How does a small protein hold on to a surface where greasy side chains lie among charged ones? Our target, an addiction module toxin from unclassified Gammaproteobacteria, offers a strand with backbone groups available for pairing, beside helices that mix isoleucine and leucine with glutamate, lysine and arginine. A binder has to cover the nonpolar parts while compensating the polar groups for any water it displaces.

The target sequence, possibly one domain of the toxin, is: MWTIYEKKSLLKSIRAVPLRIRKEYEIWKRIVELEGIHGLRLIKGYHDEALKGEWKGFRSSRLSLQWRVIYKAEKEQLEVYVIDVNAHKY

We start from this 64-residue minibinder: MASMKREFRDANGRKITPEDFTPHPKSKLTPDEKAEFIDVFYEYLKNGDDDEAIIERIIRKIEQ

Modelled complex:
Amino acid sequence: MWTIYEKKSLLKSIRAVPLRIRKEYEIWKRIVELEGIHGLRLIKGYHDEALKGEWKGFRSSRLSLQWRVIYKAEKEQLEVYVIDVNAHKY
Amino acid sequence: MASMKREFRDANGRKITPEDFTPHPKSKLTPDEKAEFIDVFYEYLKNGDDDEAIIERIIRKIEQ
């Protein structure tokens, strides 16, 4: 089972995230705990991808058209570090 | 606590360290939460877009 760590700032900012998205985030976390990032990549609606440029080394999953989870995986340790859940601006 | 091997930097170049994180507790789901999650995964199966084997495995693990 994978372990999830959440950035402390996320624990505050999540309160501004719409309830529907927070429920999707809880499901996303359960998938990560049970199946790791392999599970995320097999669930096509997440469009899970490696980020480029300034976010190189991080990944994103889509919880909706607008909302994304930004995270980093440490595969050897079975750990995921969630940086943010945010709305894509633009 | 956190087993980060390398320092991370955010989009602004600021260091992200183990002290910036807290472990998400491995939750025990209430019966209502289990039912809610399982319903979502049955919708995934019904849509047919995803690997059925992984979705069914997730459902079994939640039911346990």

Every structure and binding effect we discuss is predicted by computer, and none is measured at the bench.

In the starting model, the binder's third strand pairs with the target's first, while its two helices lie across target Ile27, Ile31 and Ile43. A script picks the mutations, and each mutant is made from and compared with the best design so far, the incumbent.

We begin with A11G and F37Y, and the mutant outperforms the starting design in silico. Binder Ala11, in a loop, rests against target Glu54 and Trp55, which glycine only grazes. In the binder's first helix, Phe37 lies against target Glu26, Ile27 and Arg30, whereas tyrosine in this model retains just Ile27. Elsewhere, binder Ile62 picks up target Leu34. These contacts do not readily explain the gain, and we cannot assign it to either mutation. Both carry forward.

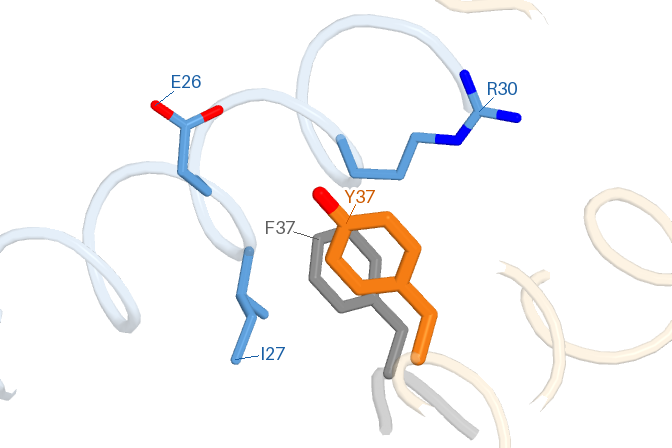
F37Y beside target Glu26, Ile27 and Arg30, with the old side chain gray, the new one orange and the target's residues blue. The close-ups each come from a single predicted structure, whose polar contacts are dashed; the description keeps to bonds found in a majority of the models.

Next come H24Y and K61R, a pair the calculation disfavors. Binder His24, just past the third strand, pairs its backbone with target Ile4 and hydrogen-bonds to Lys29. Tyrosine keeps the pairing and spreads onto target Glu6 and Glu33, but its hydrogen bond goes to Glu26 instead. In the second helix, Arg61 reproduces the lysine's contacts with target Leu34 and Glu35, although neighboring Ile62 leaves Leu34. We may suspect position 24, but this mutant does not isolate it.

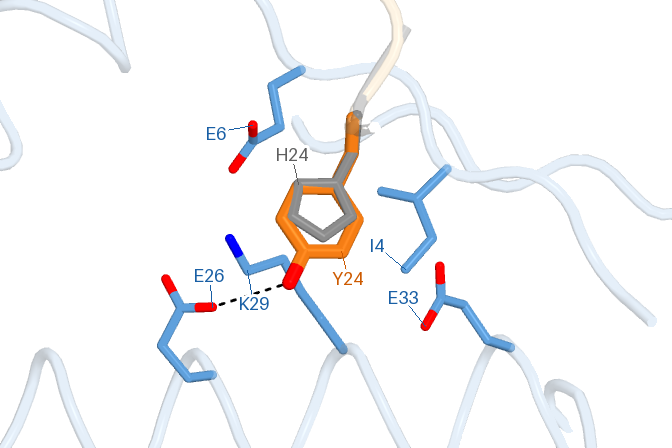
H24Y among target Ile4, Glu6, Glu26, Lys29 and Glu33.

With E19N, L29Y and I58V together, the mutant is far inferior by the score. In the incumbent, the backbone of binder Glu19 bonds to target Lys8, loop residue Leu29 leans on target Arg30, and Ile58 in the second helix fits against target Ile31 and Glu35. The mutant cannot be placed reliably, so we have no new contacts to read. Valine might leave a gap, or tyrosine might crowd its loop, but those are guesses.

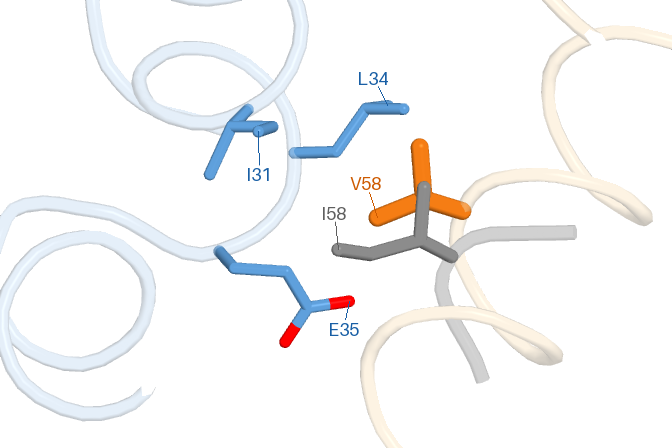
I58V near target Ile31, Leu34 and Glu35.

Now take F41W with I55Q, which underperforms badly in silico. Binder Phe41, in the first helix, covers target Ile27 and Ile31, and Ile55, in the second, meets target Ile43. Again no trustworthy arrangement emerges. One mutation enlarges a ring and the other brings an amide to a nonpolar patch, so either could plausibly spoil the fit.

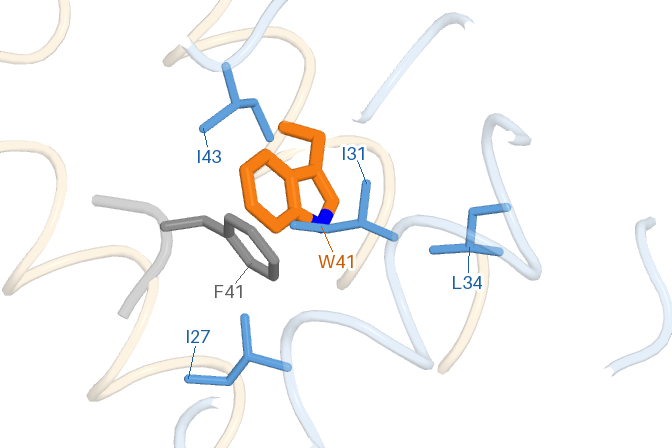
F41W, with the mutant laid onto the earlier design's pose, near target Ile27, Ile31, Leu34 and Ile43.

The single mutation D50A is superior by the score. Binder Asp50, in the loop between the helices, touches target Ile43 and hydrogen-bonds to the backbone of Lys44. Alanine gives up that bond but stays on Ile43. Meanwhile binder Tyr44 gains hydrogen bonds to target Glu24 and Tyr46, and the backbone of binder Ser27 reaches target Arg30, though binder Ile55 slips off Ile43. Perhaps removing a charge beside a nonpolar residue lets this region settle more comfortably. This mutant becomes the incumbent.

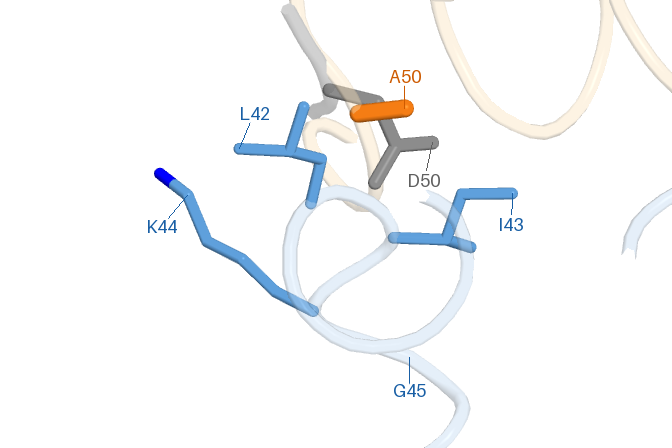
D50A beside target Leu42, Ile43, Lys44 and Gly45.

What about A2K with I54N? The calculation disfavors it. Near the binder's amino terminus, Ala2 nestles against target Tyr5 and Tyr81, while lysine finds no lasting partner. In the second helix, Ile54 touches target Glu35 and Leu42, and asparagine keeps only Leu42. Nearby packing thins too, including that of binder Ala50 on target Ile43. Both mutations replace a nonpolar side chain with a polar one, and either may contribute.

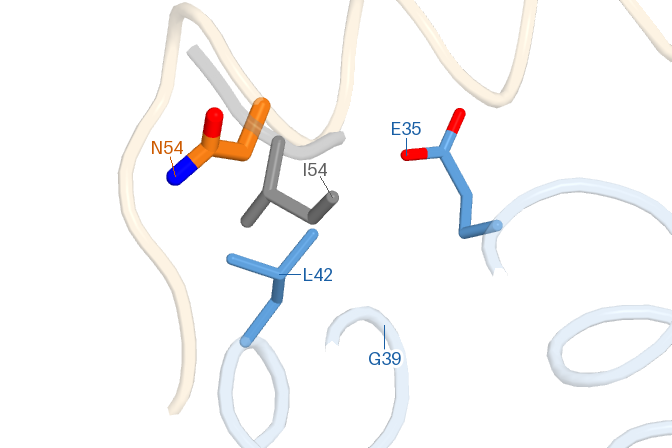
I54N near target Glu35, Gly39 and Leu42.

The mutant carrying D20S and Y44L underperforms in silico. Binder position 20, just before the third strand, pairs with target Lys8 through the backbone, and serine preserves this. Binder Tyr44, in the first helix, bonds to target Glu24 and Tyr46 while lying against Ile43 and Tyr46. Leucine keeps only the Ile43 contact, so the visible losses are at position 44.

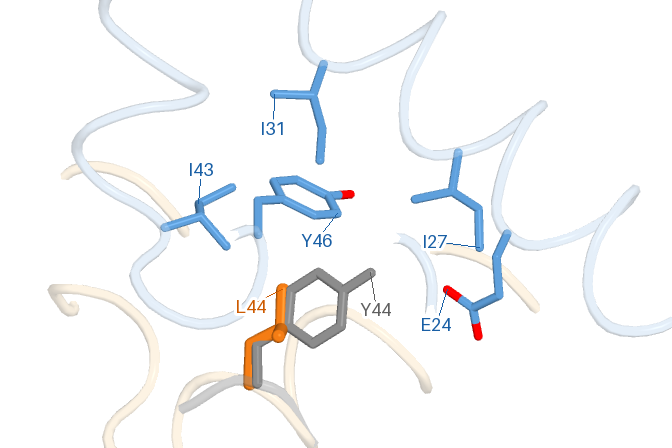
Y44L among target Glu24, Ile27, Ile31, Ile43 and Tyr46.

Y44L on its own is also inferior by the score. Once more, leucine touches target Ile43 but loses Glu24 and Tyr46. This mutation is therefore enough to set the design back, which suggests that the site rewards a ring with a hydrogen-bonding tip over a purely greasy side chain.

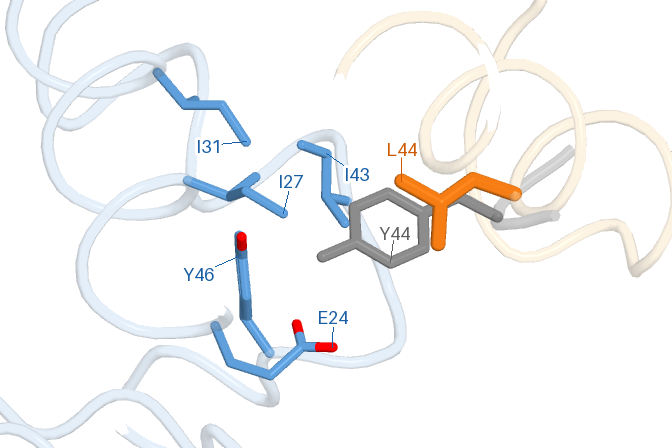
Y44L with target Glu24, Ile27, Ile31, Ile43 and Tyr46 around it.

We turn to A2P, N12Y and P23E, which together are favored by the calculation. Binder Pro2 keeps alanine's place on target Tyr5 and Tyr81 and may stiffen the terminus, where the Ser3 backbone now bonds to target Glu79. Loop residue Asn12 only brushes target Trp55, whereas Tyr12 rests against it. In the third strand, Glu23 retains proline's contact with target Tyr5 and adds Thr3; glutamate also generally suits a strand better than proline. Any of these could help, and all three enter the incumbent.

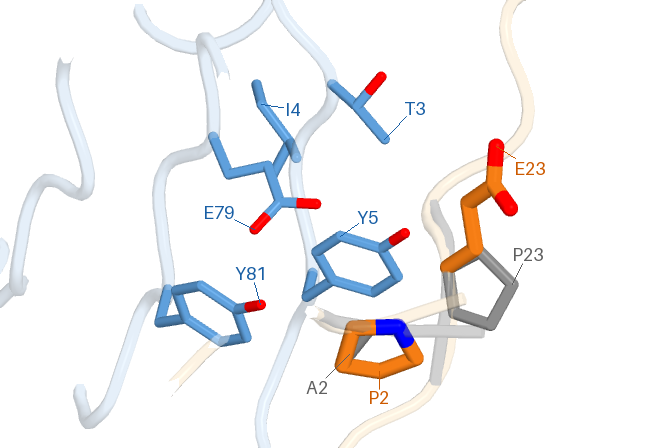
A2P and P23E beside target Thr3, Ile4, Tyr5, Glu79 and Tyr81.

Combining H24R with D49E gives a mutant that underperforms in silico. In the present incumbent, binder His24 hydrogen-bonds to target Glu6 and Lys29. Arginine trades those bonds for salt bridges to target Glu26 and Glu33, but brings its positive charge close to Lys29 and Arg30, which may cancel the benefit. Between the helices, binder Glu49 stays near target Lys44 and Gly45, though it loses aspartate's backbone-to-backbone bond with Gly45.

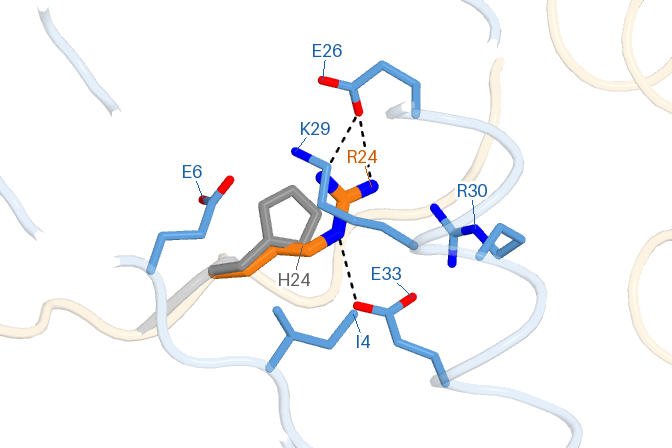
H24R among target Ile4, Glu6, Glu26, Lys29, Arg30 and Glu33.

Then we have H24Q alone, and the calculation disfavors it. Glutamine preserves the pairing with target Ile4 and the bond to Lys29, but loses the bond to Glu6. Farther away, binder Asp49 loses its backbone pairing with target Gly45. Since no charge is added here, repulsion cannot be the whole story at position 24. Histidine's compact ring, able to donate and accept hydrogen bonds, may simply fit this mixed neighborhood best.

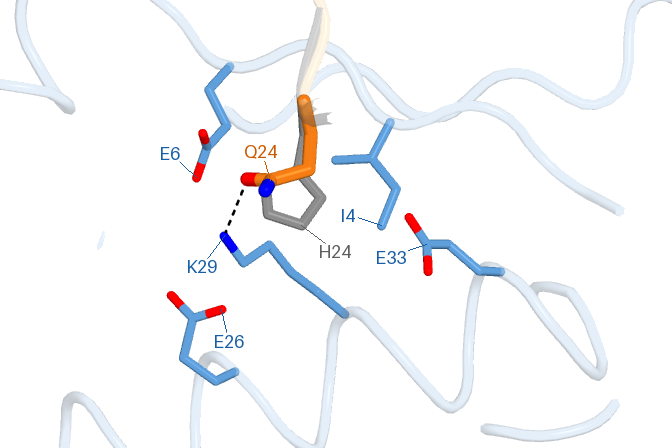
H24Q near target Ile4, Glu6, Glu26, Lys29 and Glu33.

By the score, Y37I is far inferior to the incumbent. Binder Tyr37 now spans target Glu26, Ile27 and Arg30, while isoleucine reaches only Ile27, and binder Tyr44 stops lying against target Tyr46. A broad ring can probably cover the carbon stems of those charged residues in a way that a short, branched side chain cannot. Recall, though, that tyrosine also touches only Ile27 in our first mutant, so contacts give an incomplete explanation.

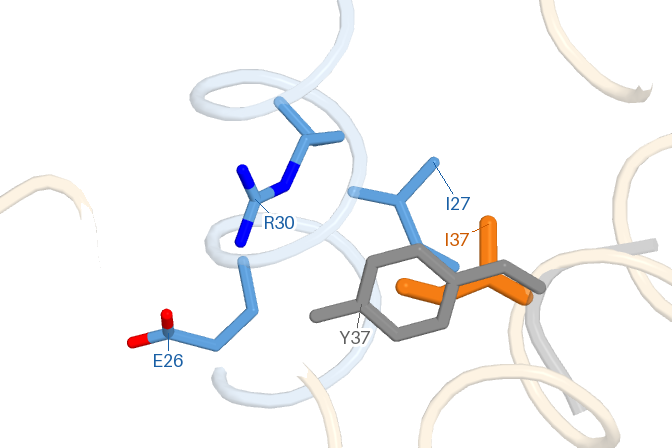
Y37I beside target Glu26, Ile27 and Arg30.

Consider L29D, which underperforms in silico. Binder Leu29 leans on target Arg30, and aspartate replaces that packing with a salt bridge. Nearby Ser27 makes new contacts but loses its backbone bond to Arg30, and binder Asp49 and Ala50 shed contacts too. An exposed salt bridge competes with water, so it may not repay what is given up.

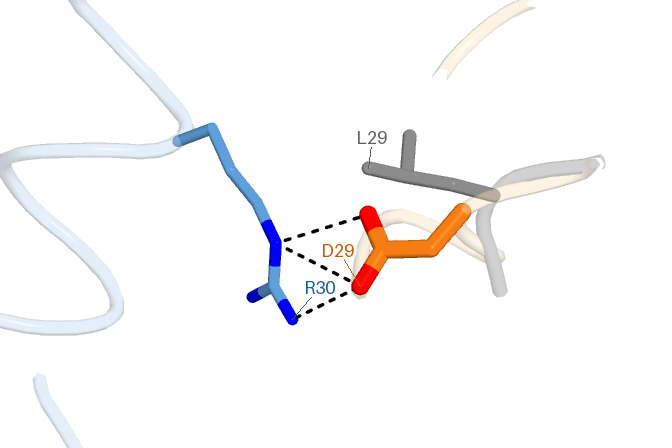
L29D next to target Arg30.

D20S by itself comes out about level with the incumbent. Serine loses aspartate's contact with target Lys7 but keeps the backbone pairing with Lys8. The main chain seems to do the work here, consistent with Y44L explaining the earlier double mutant. The incumbent keeps Asp20.

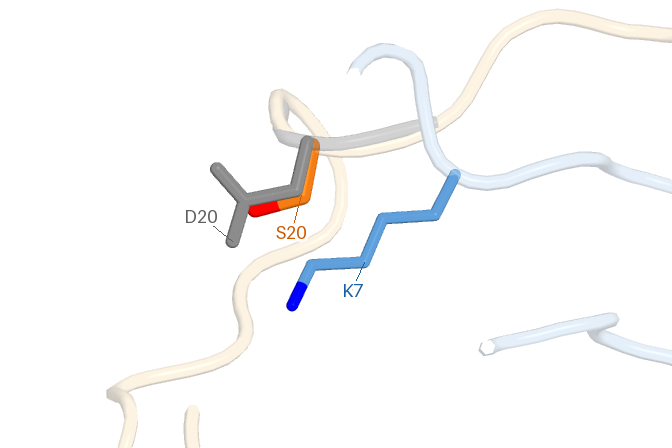
D20S next to target Lys7.

The combination of H24R, I54L and I62V is disfavored by the calculation. Binder Arg24 again bridges to target Glu26 and Glu33 while approaching Lys29 and Arg30. In the second helix, Leu54 adds target Ile43 to isoleucine's contacts, but Val62 scarcely reaches target Leu34, where Ile62 covers both Leu34 and Arg30. We cannot divide the cost among them, although every mutant replacing His24 has fallen short.

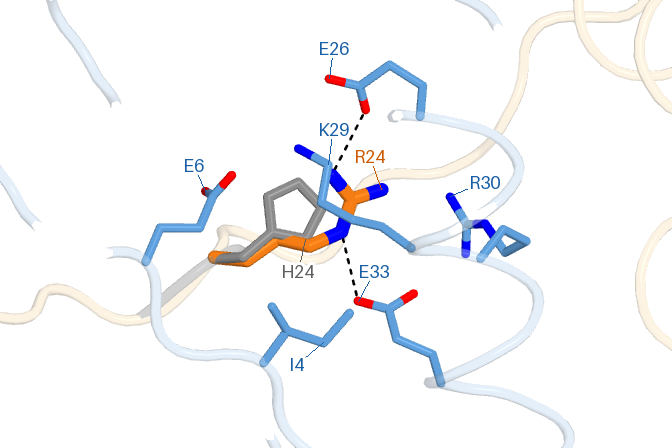
H24R with target Ile4, Glu6, Glu26, Lys29, Arg30 and Glu33 around it.

With Y44E, the design underperforms by a wide margin in silico. Glutamate still touches target Ile43 and finds the backbone of target Lys44, but tyrosine's bonds to Glu24 and Tyr46 disappear. Binder Asp49 also loses its hold on target Lys44 and Gly45. Like leucine, glutamate lacks the ring, and its charge may additionally disturb the neighboring loop.

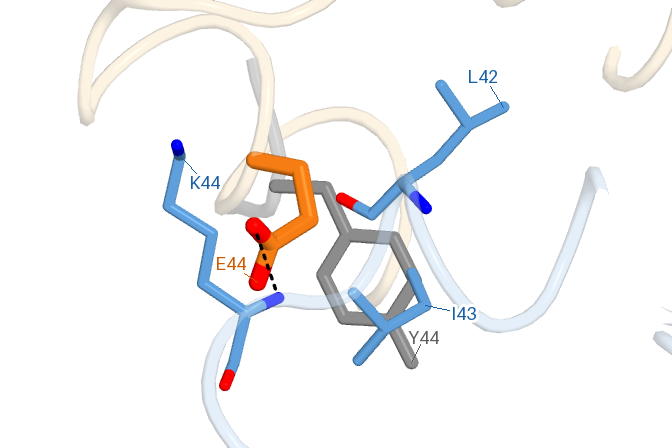
Y44E, with the old binder laid onto the new pose, near target Leu42, Ile43 and Lys44.

T22V leaves the score essentially unchanged. In the third strand, valine keeps threonine's backbone pairing with target Glu6 and its contact with Leu11, and adds contact with Lys8. The two side chains have similar shapes, so the hydroxyl appears dispensable. Thr22 stays.

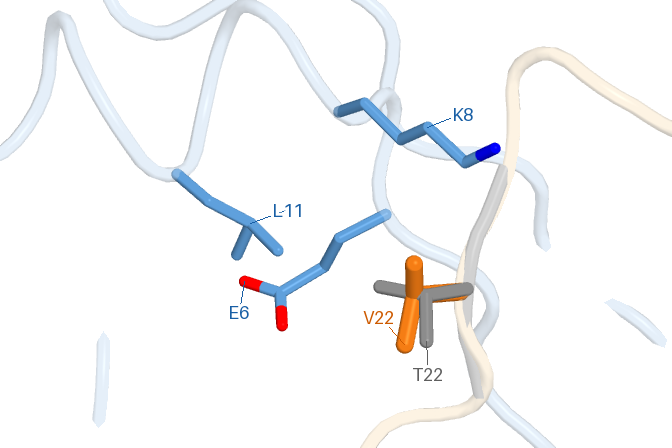
T22V beside target Glu6, Lys8 and Leu11.

The best design overall thus carries A2P, A11G, N12Y, P23E, F37Y and D50A. It is far superior to the start by the score, and its interface is predicted with confidence.

Its sequence is: MPSMKREFRDGYGRKITPEDFTEHPKSKLTPDEKAEYIDVFYEYLKNGDADEAIIERIIRKIEQ

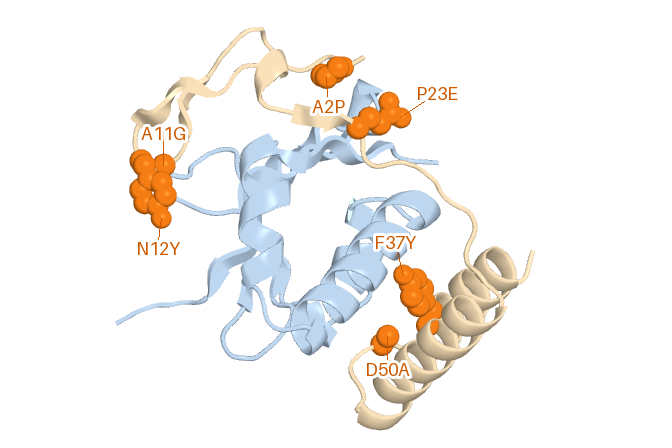
The whole final complex, with the target pale blue, the binder pale orange and the side chains that differ from the start as orange spheres.

So what does this target want? The predictions favor backbone pairing from binder positions 20, 22 and 24 to target Lys8, Glu6 and Ile4. Serine is tolerated at 20 and valine at 22, but at 24 histidine is preferred to glutamine, and probably to tyrosine and arginine, which appear only alongside other mutations.

Along the binder's first helix, the predictions favor aromatic side chains: a ring at 37 over target Ile27 and Arg30, and tyrosine at 44 to reach target Glu24 and Tyr46. In the loops, they prefer leucine at 29 and alanine at 50 to aspartate. Less certainly, since the evidence comes from combined mutations, they support binder Phe41, isoleucines at 54, 55, 58 and 62, a compact nonpolar residue at 2, and Tyr12 against target Trp55.

What they discourage is giving up the ring at 37 or 44, or placing a carboxylate at 29, 44 or 50. On this highly charged surface, a newly modelled salt bridge is not reason enough to replace a side chain that already fits.